The target is a 3-hydroxyacyl-ACP dehydratase from Solidesulfovibrio, possibly a single domain of the protein. Its binding site spans the end of a helix, a strand and neighbouring loops.

Target sequence: MSELNKAILAASRGDARMERDGWVCREFVFREDFPGFDGHFPNYPVLPAIIQMMAGASLTASWLGRIPEVCQVKNAKFMAPIHPNAVVHIHARAQGLETAEIRVLLGDRLAATFTLGFSLAV

The binder is a nanobody, which begins as: QVQLQESGGGLVQAGGSLRLSCAASGSISSDDLFGWYRQAPGKEREFVAAIRTPDNISYADSVKGRFTISRDNAKNTVYLQMNSLKPEDTAVYYCAVLLVSGSAKKYWGQGTQVTVSS

In silico complex, binder last:
């Protein structure tokens, strides 16, 4: 998979953990030098939505066995910016064989939610 | 090729139970992802449950606590135990498999009718 996916996985802290009701959780910290901040935005680094979606997709490997390609996003809400060095918890749950619900948290604050549709085809 | 055949559907009174079976033939790994979907008349097909391993199980909120998915890898069969059935559970139930360990193809069964009378 891409160099960006490798960088996203390198931002993870610890392993993905199985939780109740089919949820998988993992902790991420995106440092100032994370390449996804480049140009987004000068003097106000904010983690792009695409990075959050890719990080969420990486968690689905817990039940898919490999990181899928995101091909659809539904019901996306981005409610808080994520800045460098923030501790982010990402939760994923299957909503179908090729769909997952993703929640992005800053502490107890919900920063983003979205549903991913994905493909395993190479 | 994979073929899926559902069985165990039928007519049941509200509050009753049914157990659906989905027998799979063809090249399927113990690590492939099975699921159940259902479709009521005039509605879109909706997700019910999925299983890869006993630790990787997911349910739609509408069935959680009432339905249990399980699989028997020796028989290449997945089951859906449906308890506390309600009239709104009436639908054609479809089994599906996603070959996550191989070709990434998805296959569907032909469906089995479940009817819950009040």
């Amino acid at each position: 998979m891409s160099e960006l996916n490798k960088a996203i996985l390198a931002a993870s802290r610890g392993d993905a953990r199985m939780e109740r009701d089919g949820w998988v959780c993992r902790e991420f910290v995106f440092r100032e030098d994370f390449p996804g901040f480049d140009g987004h935005f000068p003097n106000y680094p904010v983690l792009p939505a695409i990075i959050q979606m890719m990080a969420g997709a990486s968690l689905t490997a817990s039940w898919l066995g490999r990181i899928p390609e995101v091909c659809q996003v539904k019901n996306a809400k981005f409610m808080a910016p994520i800045h460098p060095n923030a501790v982010v918890h990402i939760h994923a749950r299957a909503q179908g064989l090729e769909t997952a619900e993703i929640r992005v948290l800053l502490g107890d604050r919900l920063a983003a939610t979205f549903t991913l549709g994905f493909s395993l085809a190479v | 090729q994979v073929q899926l055949q559902e069985s165990g559907g039928g007519l049941v009174q509200a509050g009753g139970s049914l157990r659906l079976s989905c027998a799979a033939s063809g090249s399927i790994s113990s690590d492939d992802l099975f699921g159940w979907y259902r479709q009521a008349p005039g509605k879109e097909r909706e997700f019910v449950a999925a299983i890869r391993t006993p630790d990787n199980i997911s349910y739609a909120d509408s069935v959680k606590g009432r339905f249990t998915i399980s699989r028997d890898n020796a028989k290449n069969t997945v089951y859906l135990q449906m308890n506390s059935l309600k009239p709104e559970d009436t639908a054609v139930y479809y089994c599906a498999v996603l070959l996550v360990s191989g070709s990434a193809k998805k296959y569907w069964g032909q469906g089995t009718q479940v009817t819950v009378s009040s």

Residues are numbered sequentially along each chain, without an antibody numbering scheme. All structures and binding outcomes here are computational estimates, and none has been measured. Each trial modifies the baseline, the best design so far.

## Trial 1: position 33

Under p.Leu33Phe, predicted affinity falls sharply. In CDR1, Leu33 packs against target Leu97, whereas the variant has no reliable binding pose. A rigid aromatic ring may fit this spot less well than an aliphatic chain.

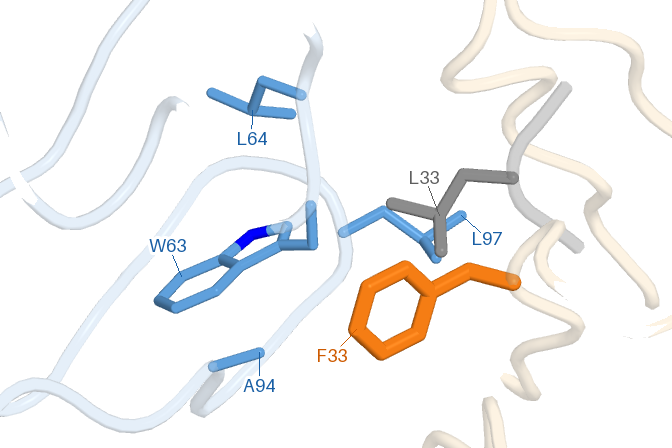
The p.Leu33Phe substitution near target Trp63 and Leu97, with the old side chain gray, the new one orange and target residues blue. In every panel, a dashed line is a polar contact in that particular model; a bond that most other predictions lack is treated as absent in the text.

## Trial 2: position 106

Were the binder to take on p.Lys106Tyr, the predicted result would be a large loss of binding. Lys106 in CDR3 forms a salt bridge with target Glu98. Neutral tyrosine cannot replace that charge pairing, which may be why no dependable complex emerges.

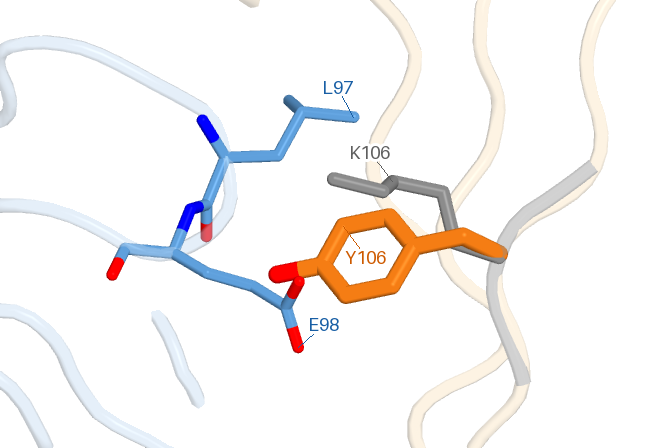
The p.Lys106Tyr substitution with target Leu97 and Glu98.

## Trial 3: position 104

After p.Ala104Leu, computed affinity is lower. Ala104 in CDR3 rests against target Leu120, and leucine could in principle enlarge this hydrophobic contact. The variant's placement is uncertain, however, so the contacts do not explain the decline.

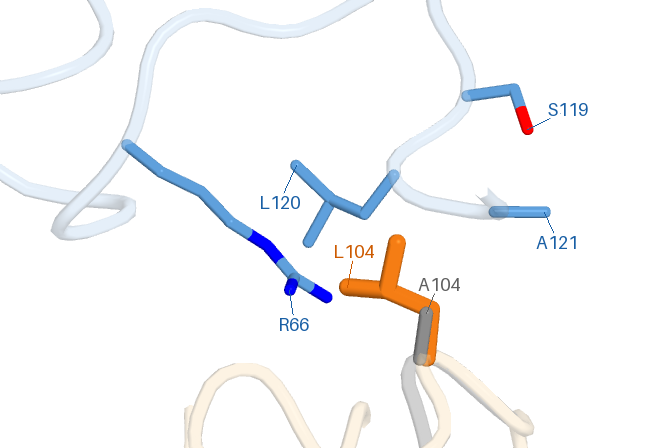
The p.Ala104Leu substitution with target Arg66 and Leu120.

## Trial 4: position 58

Given p.Ser58Gly, the variant is expected to fall short of the baseline. Ser58 in CDR2 hydrogen-bonds to the backbone of target Ala94. Glycine removes the hydroxyl and adds flexibility, either of which could account for the poorly defined complex.

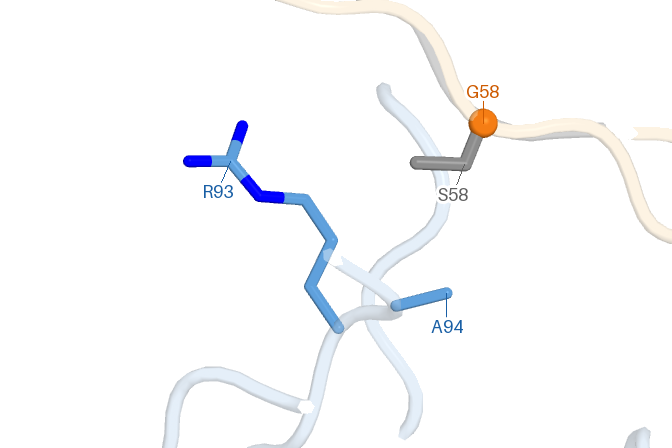
The p.Ser58Gly substitution with target Arg93 and Ala94.

## Trial 5: positions 96, 98 and 102

Should p.Ala96Leu, p.Leu98Tyr and p.Gly102Trp be made, predicted recognition of the target will deteriorate greatly. In CDR3, Ala96 grazes target Leu97, Leu98 packs against target Leu97, Glu98 and Leu120, and the Gly102 backbone hydrogen-bonds to target Arg66. Three larger residues may crowd this surface, but the unresolved pose singles out none.

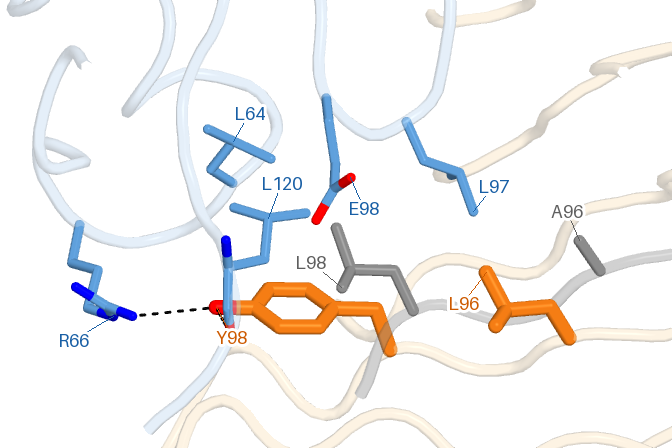
The p.Leu98Tyr and p.Ala96Leu substitutions with target Leu97, Glu98 and Leu120.

## Trial 6: position 99

Under p.Leu99Trp, modelled affinity drops steeply, and the binder finds no convincing position. Leu99 has no consistent target contact to lose, so the effect may be indirect, perhaps through the shape of CDR3.

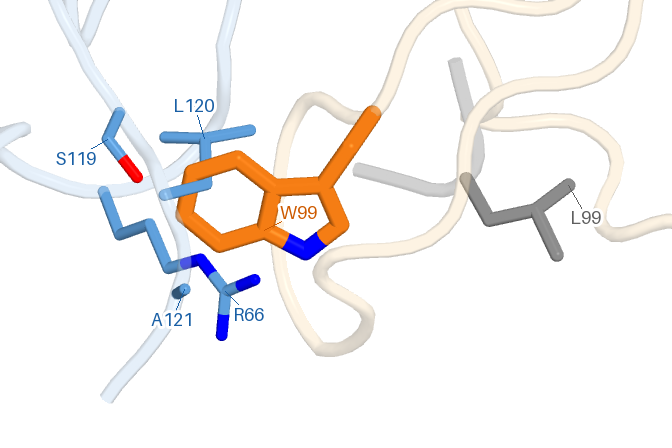
The p.Leu99Trp substitution with target Arg66 and Leu120.

## Trial 7: position 35

Were the binder to acquire p.Gly35Thr, a large loss of binding would be expected. Gly35 in CDR1 only brushes target Leu97. The variant cannot be placed with confidence, possibly because a side chain here fills space that this target leucine needs.

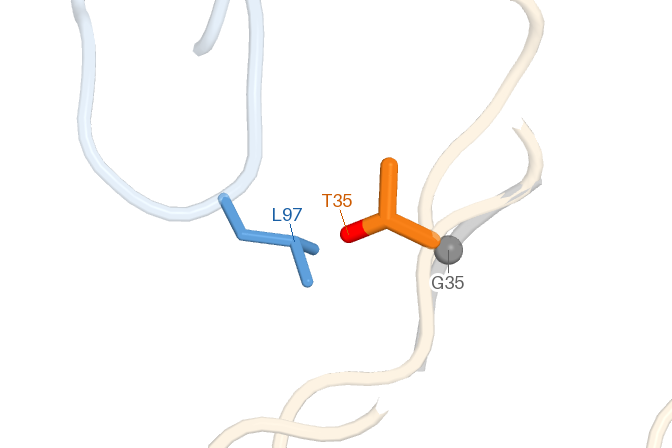
The p.Gly35Thr substitution with target Leu97.

## Trial 8: positions 33, 58 and 104

After p.Leu33Ile, p.Ser58Asn and p.Ala104Leu, predicted affinity is higher. Ile33 keeps the packing against target Leu97. Asn58, whose amide both donates and accepts hydrogen bonds, retains the bond to the target's Ala94 backbone, adds bonds to its Arg93 and Gln95 backbone, and packs against that glutamine. Leu104 lies against target Leu64 and Arg66, where alanine touched target Leu120.

Because p.Ala104Leu alone was unfavorable, its effect may depend on its companions, or they may outweigh it. No single substitution can be credited, and all three enter the baseline.

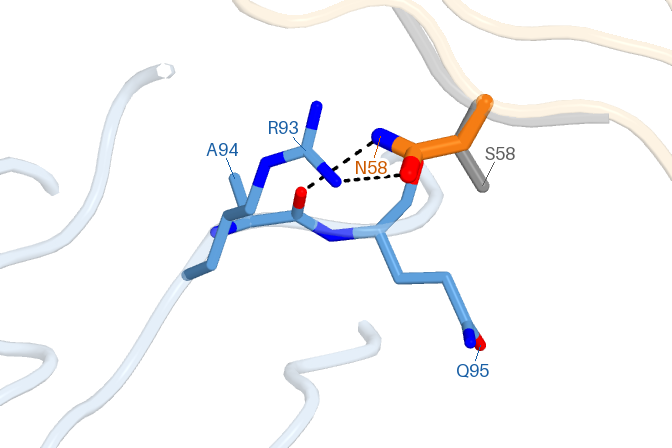
The p.Ser58Asn substitution with target Arg93, Ala94 and Gln95.

## Trial 9: positions 33, 104 and 106

Given p.Ile33Val, p.Leu104Asn and p.Lys106Met, the variant is expected to bind far less well than the baseline. Valine offers target Leu97 less surface, asparagine puts a polar group where leucine met target Leu64 and Arg66, and methionine cannot form the salt bridge to target Glu98. Any of these could leave the complex as ill-defined as it is.

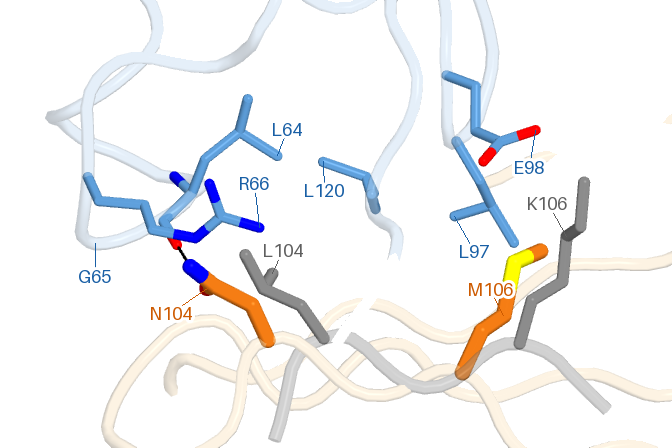
The p.Leu104Asn and p.Lys106Met substitutions with target Leu64, Arg66 and Glu98.

## Trial 10: positions 35, 52 and 57

Should p.Gly35Phe, p.Arg52Thr and p.Ile57Leu be made, modelled recognition will weaken severely. In CDR2, Arg52 lies against target Trp63, while Ile57 scarcely reaches target Arg93. With no trustworthy pose, lost tryptophan packing and new bulk at binder position 35, beside target Leu97, are both plausible causes.

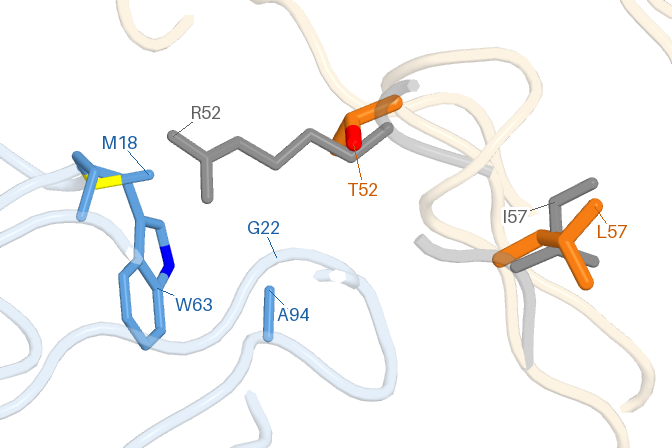
The p.Arg52Thr and p.Ile57Leu substitutions with target Trp63 and Ala94.

## Trial 11: positions 34, 98 and 100

Under p.Phe34Ile, p.Leu98Tyr and p.Val100Pro, computed affinity falls a long way, and the binding geometry becomes unclear. The binder's Phe34 and Val100 touch the target only lightly, whereas its Leu98 packs against target Leu97 and Leu120. Tyrosine may fit badly there, though proline could also distort CDR3 and isoleucine could disturb the nanobody core.

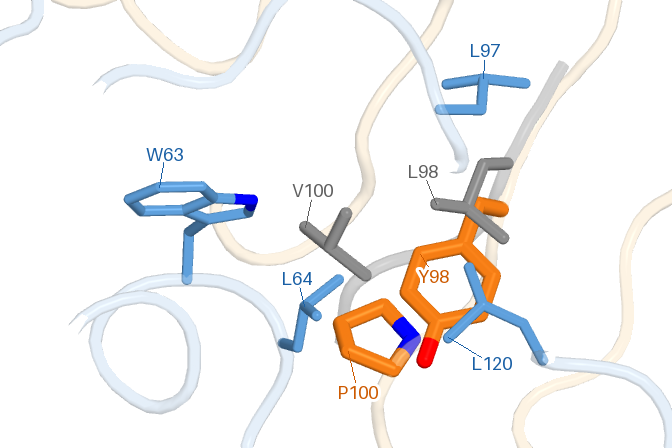
The p.Leu98Tyr and p.Val100Pro substitutions with target Leu64, Leu97 and Leu120.

## Trial 12: position 98

Were the binder to carry p.Leu98Ala, the predicted loss of binding would be large. This trial isolates the side chain that meets target Leu97 and Leu120. Alanine is probably too short to reach both, and no credible pose remains.

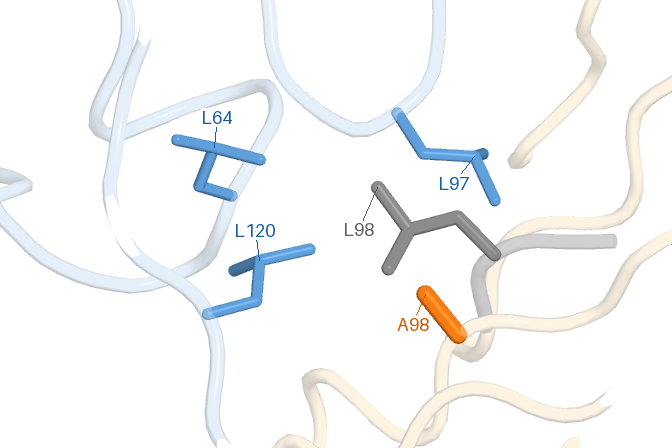
The p.Leu98Ala substitution with target Leu64, Leu97 and Leu120.

## Trial 13: positions 34, 35 and 55

After p.Phe34Val, p.Gly35Asn and p.Asp55His, predicted affinity is much lower, with no settled placement. Phe34 and Gly35 skim target Leu97, and Asp55 in CDR2 skims target Asp21, Gly22 and Arg93. Such faint contacts explain little, although binder position 35 again gains a side chain.

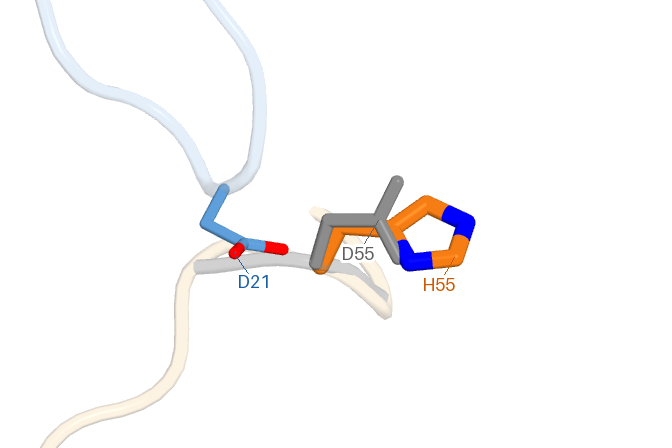
The p.Asp55His substitution with target Asp21.

## Trial 14: positions 53, 58 and 100

Given p.Thr53Asn, p.Asn58Ser and p.Val100Thr, the variant is expected to trail the baseline widely. Thr53 has no lasting target contact, and Val100 merely brushes target Trp63 and Leu64. Giving up Asn58's hydrogen bonds along target Arg93 to Gln95 is a plausible cause, but the pose is doubtful and this substitution is not isolated.

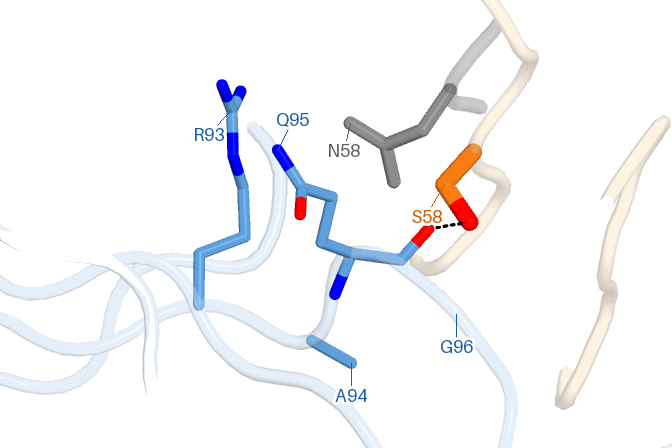
The p.Asn58Ser substitution with target Arg93, Ala94 and Gln95.

## Trial 15: position 98

Should p.Leu98Thr be made, predicted recognition will deteriorate greatly. Threonine is shorter and more polar than leucine, likely a poor match for target Leu97 and Leu120, and the complex is not reliably modelled. Taken with the alanine and tyrosine variants, this suggests that both size and shape matter here.

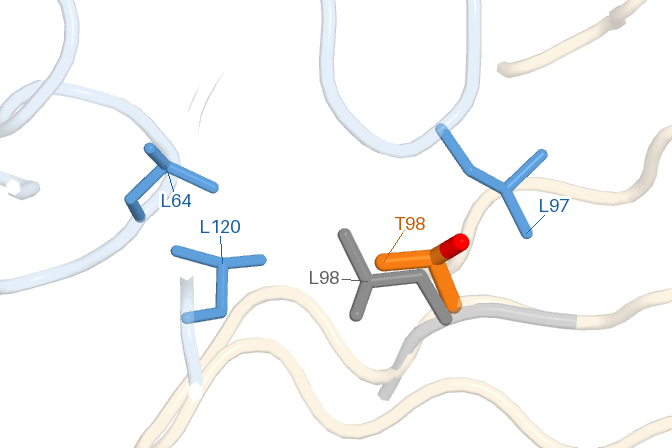
The p.Leu98Thr substitution with target Leu64, Leu97 and Leu120.

## Trial 16: positions 35, 50 and 52

Under p.Gly35Glu, p.Ala50Val and p.Arg52Ile, expected affinity declines sharply, and the orientation is uncertain. Glutamate brings charge beside hydrophobic target Leu97, valine adds bulk where Ala50 in CDR2 meets target Gly96, and isoleucine lacks the long chain that Arg52 lays against target Trp63. Their effects cannot be separated.

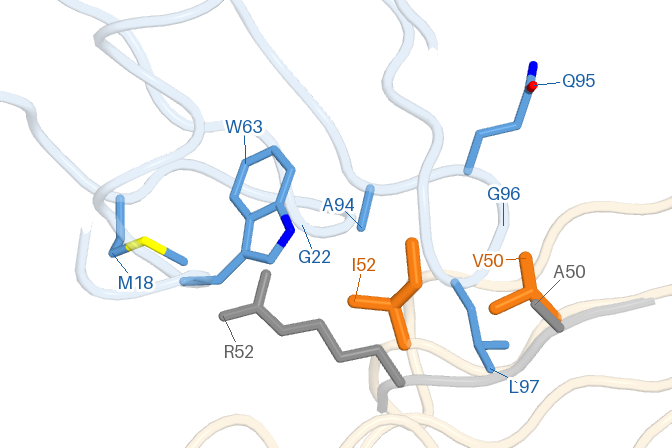
The p.Arg52Ile and p.Ala50Val substitutions with target Trp63, Gly96 and Leu97.

## Trial 17: position 57

Were the binder to take on p.Ile57Tyr, the predicted result would be improved binding. Ile57 grazes target Arg93, and Tyr57 touches target Gly22 and Trp63 just as lightly. Elsewhere, binder Leu98 gains packing against target Glu98, and binder Leu104 against target Leu120. The benefit may therefore come from a shift in how the nanobody sits. Tyr57 joins the baseline.

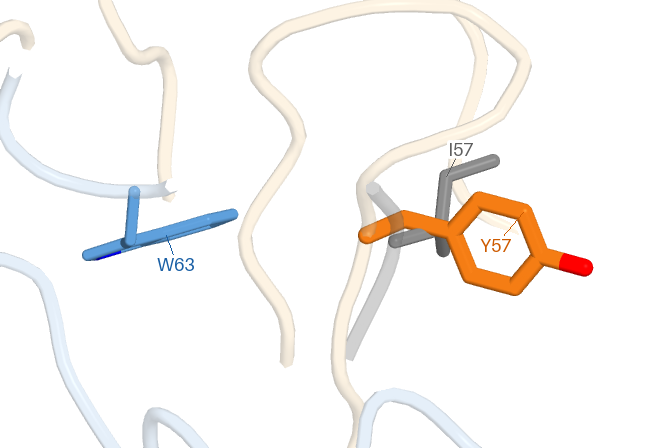
The p.Ile57Tyr substitution with target Trp63.

## What the target asks of a binder

The best design carries p.Leu33Ile, p.Ile57Tyr, p.Ser58Asn and p.Ala104Leu. It is predicted to bind far better than the starting nanobody, although its modelled interface is only moderately certain.

Final sequence: QVQLQESGGGLVQAGGSLRLSCAASGSISSDDIFGWYRQAPGKEREFVAAIRTPDNYNYADSVKGRFTISRDNAKNTVYLQMNSLKPEDTAVYYCAVLLVSGSLKKYWGQGTQVTVSS

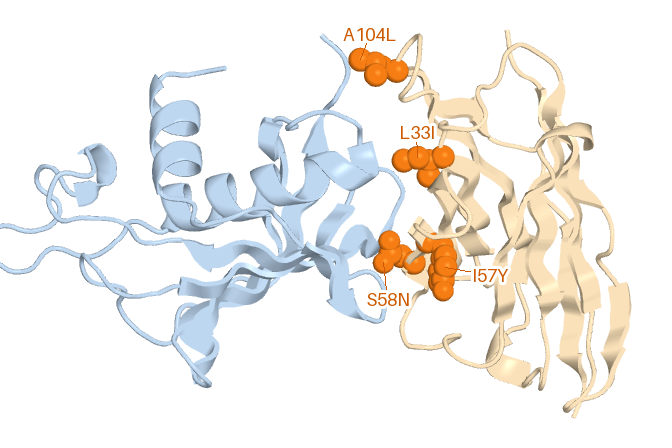
The whole final complex, with the target pale blue, the binder pale orange and side chains that differ from the start as orange spheres.

The predictions favor aliphatic packing around target Leu97 and Leu120, supplied by binder Ile33, Leu98 and Leu104, with the clearest evidence for leucine at 98. They also favor a positive charge at binder position 106, opposite target Glu98, and the long Arg52 against target Trp63, although that arginine was never changed alone.

The preferred CDR2 has tyrosine at 57 and asparagine at 58, though in the final model Asn58 packs against target Ala94 without its earlier hydrogen bonds. Three untested framework residues also make contact: Tyr37 hydrogen-bonds to the target's Leu97 backbone, Phe47 covers target Gln95 and Gly96, and Asp61 forms a salt bridge with target Arg93.

In the binder, the predictions argue against a side chain at 35, shorter residues at 98, glycine at 58 and loss of the charge at 106. Aromatic replacements at 33, 99 and 106 are also disfavored, as are both combinations containing tyrosine at 98.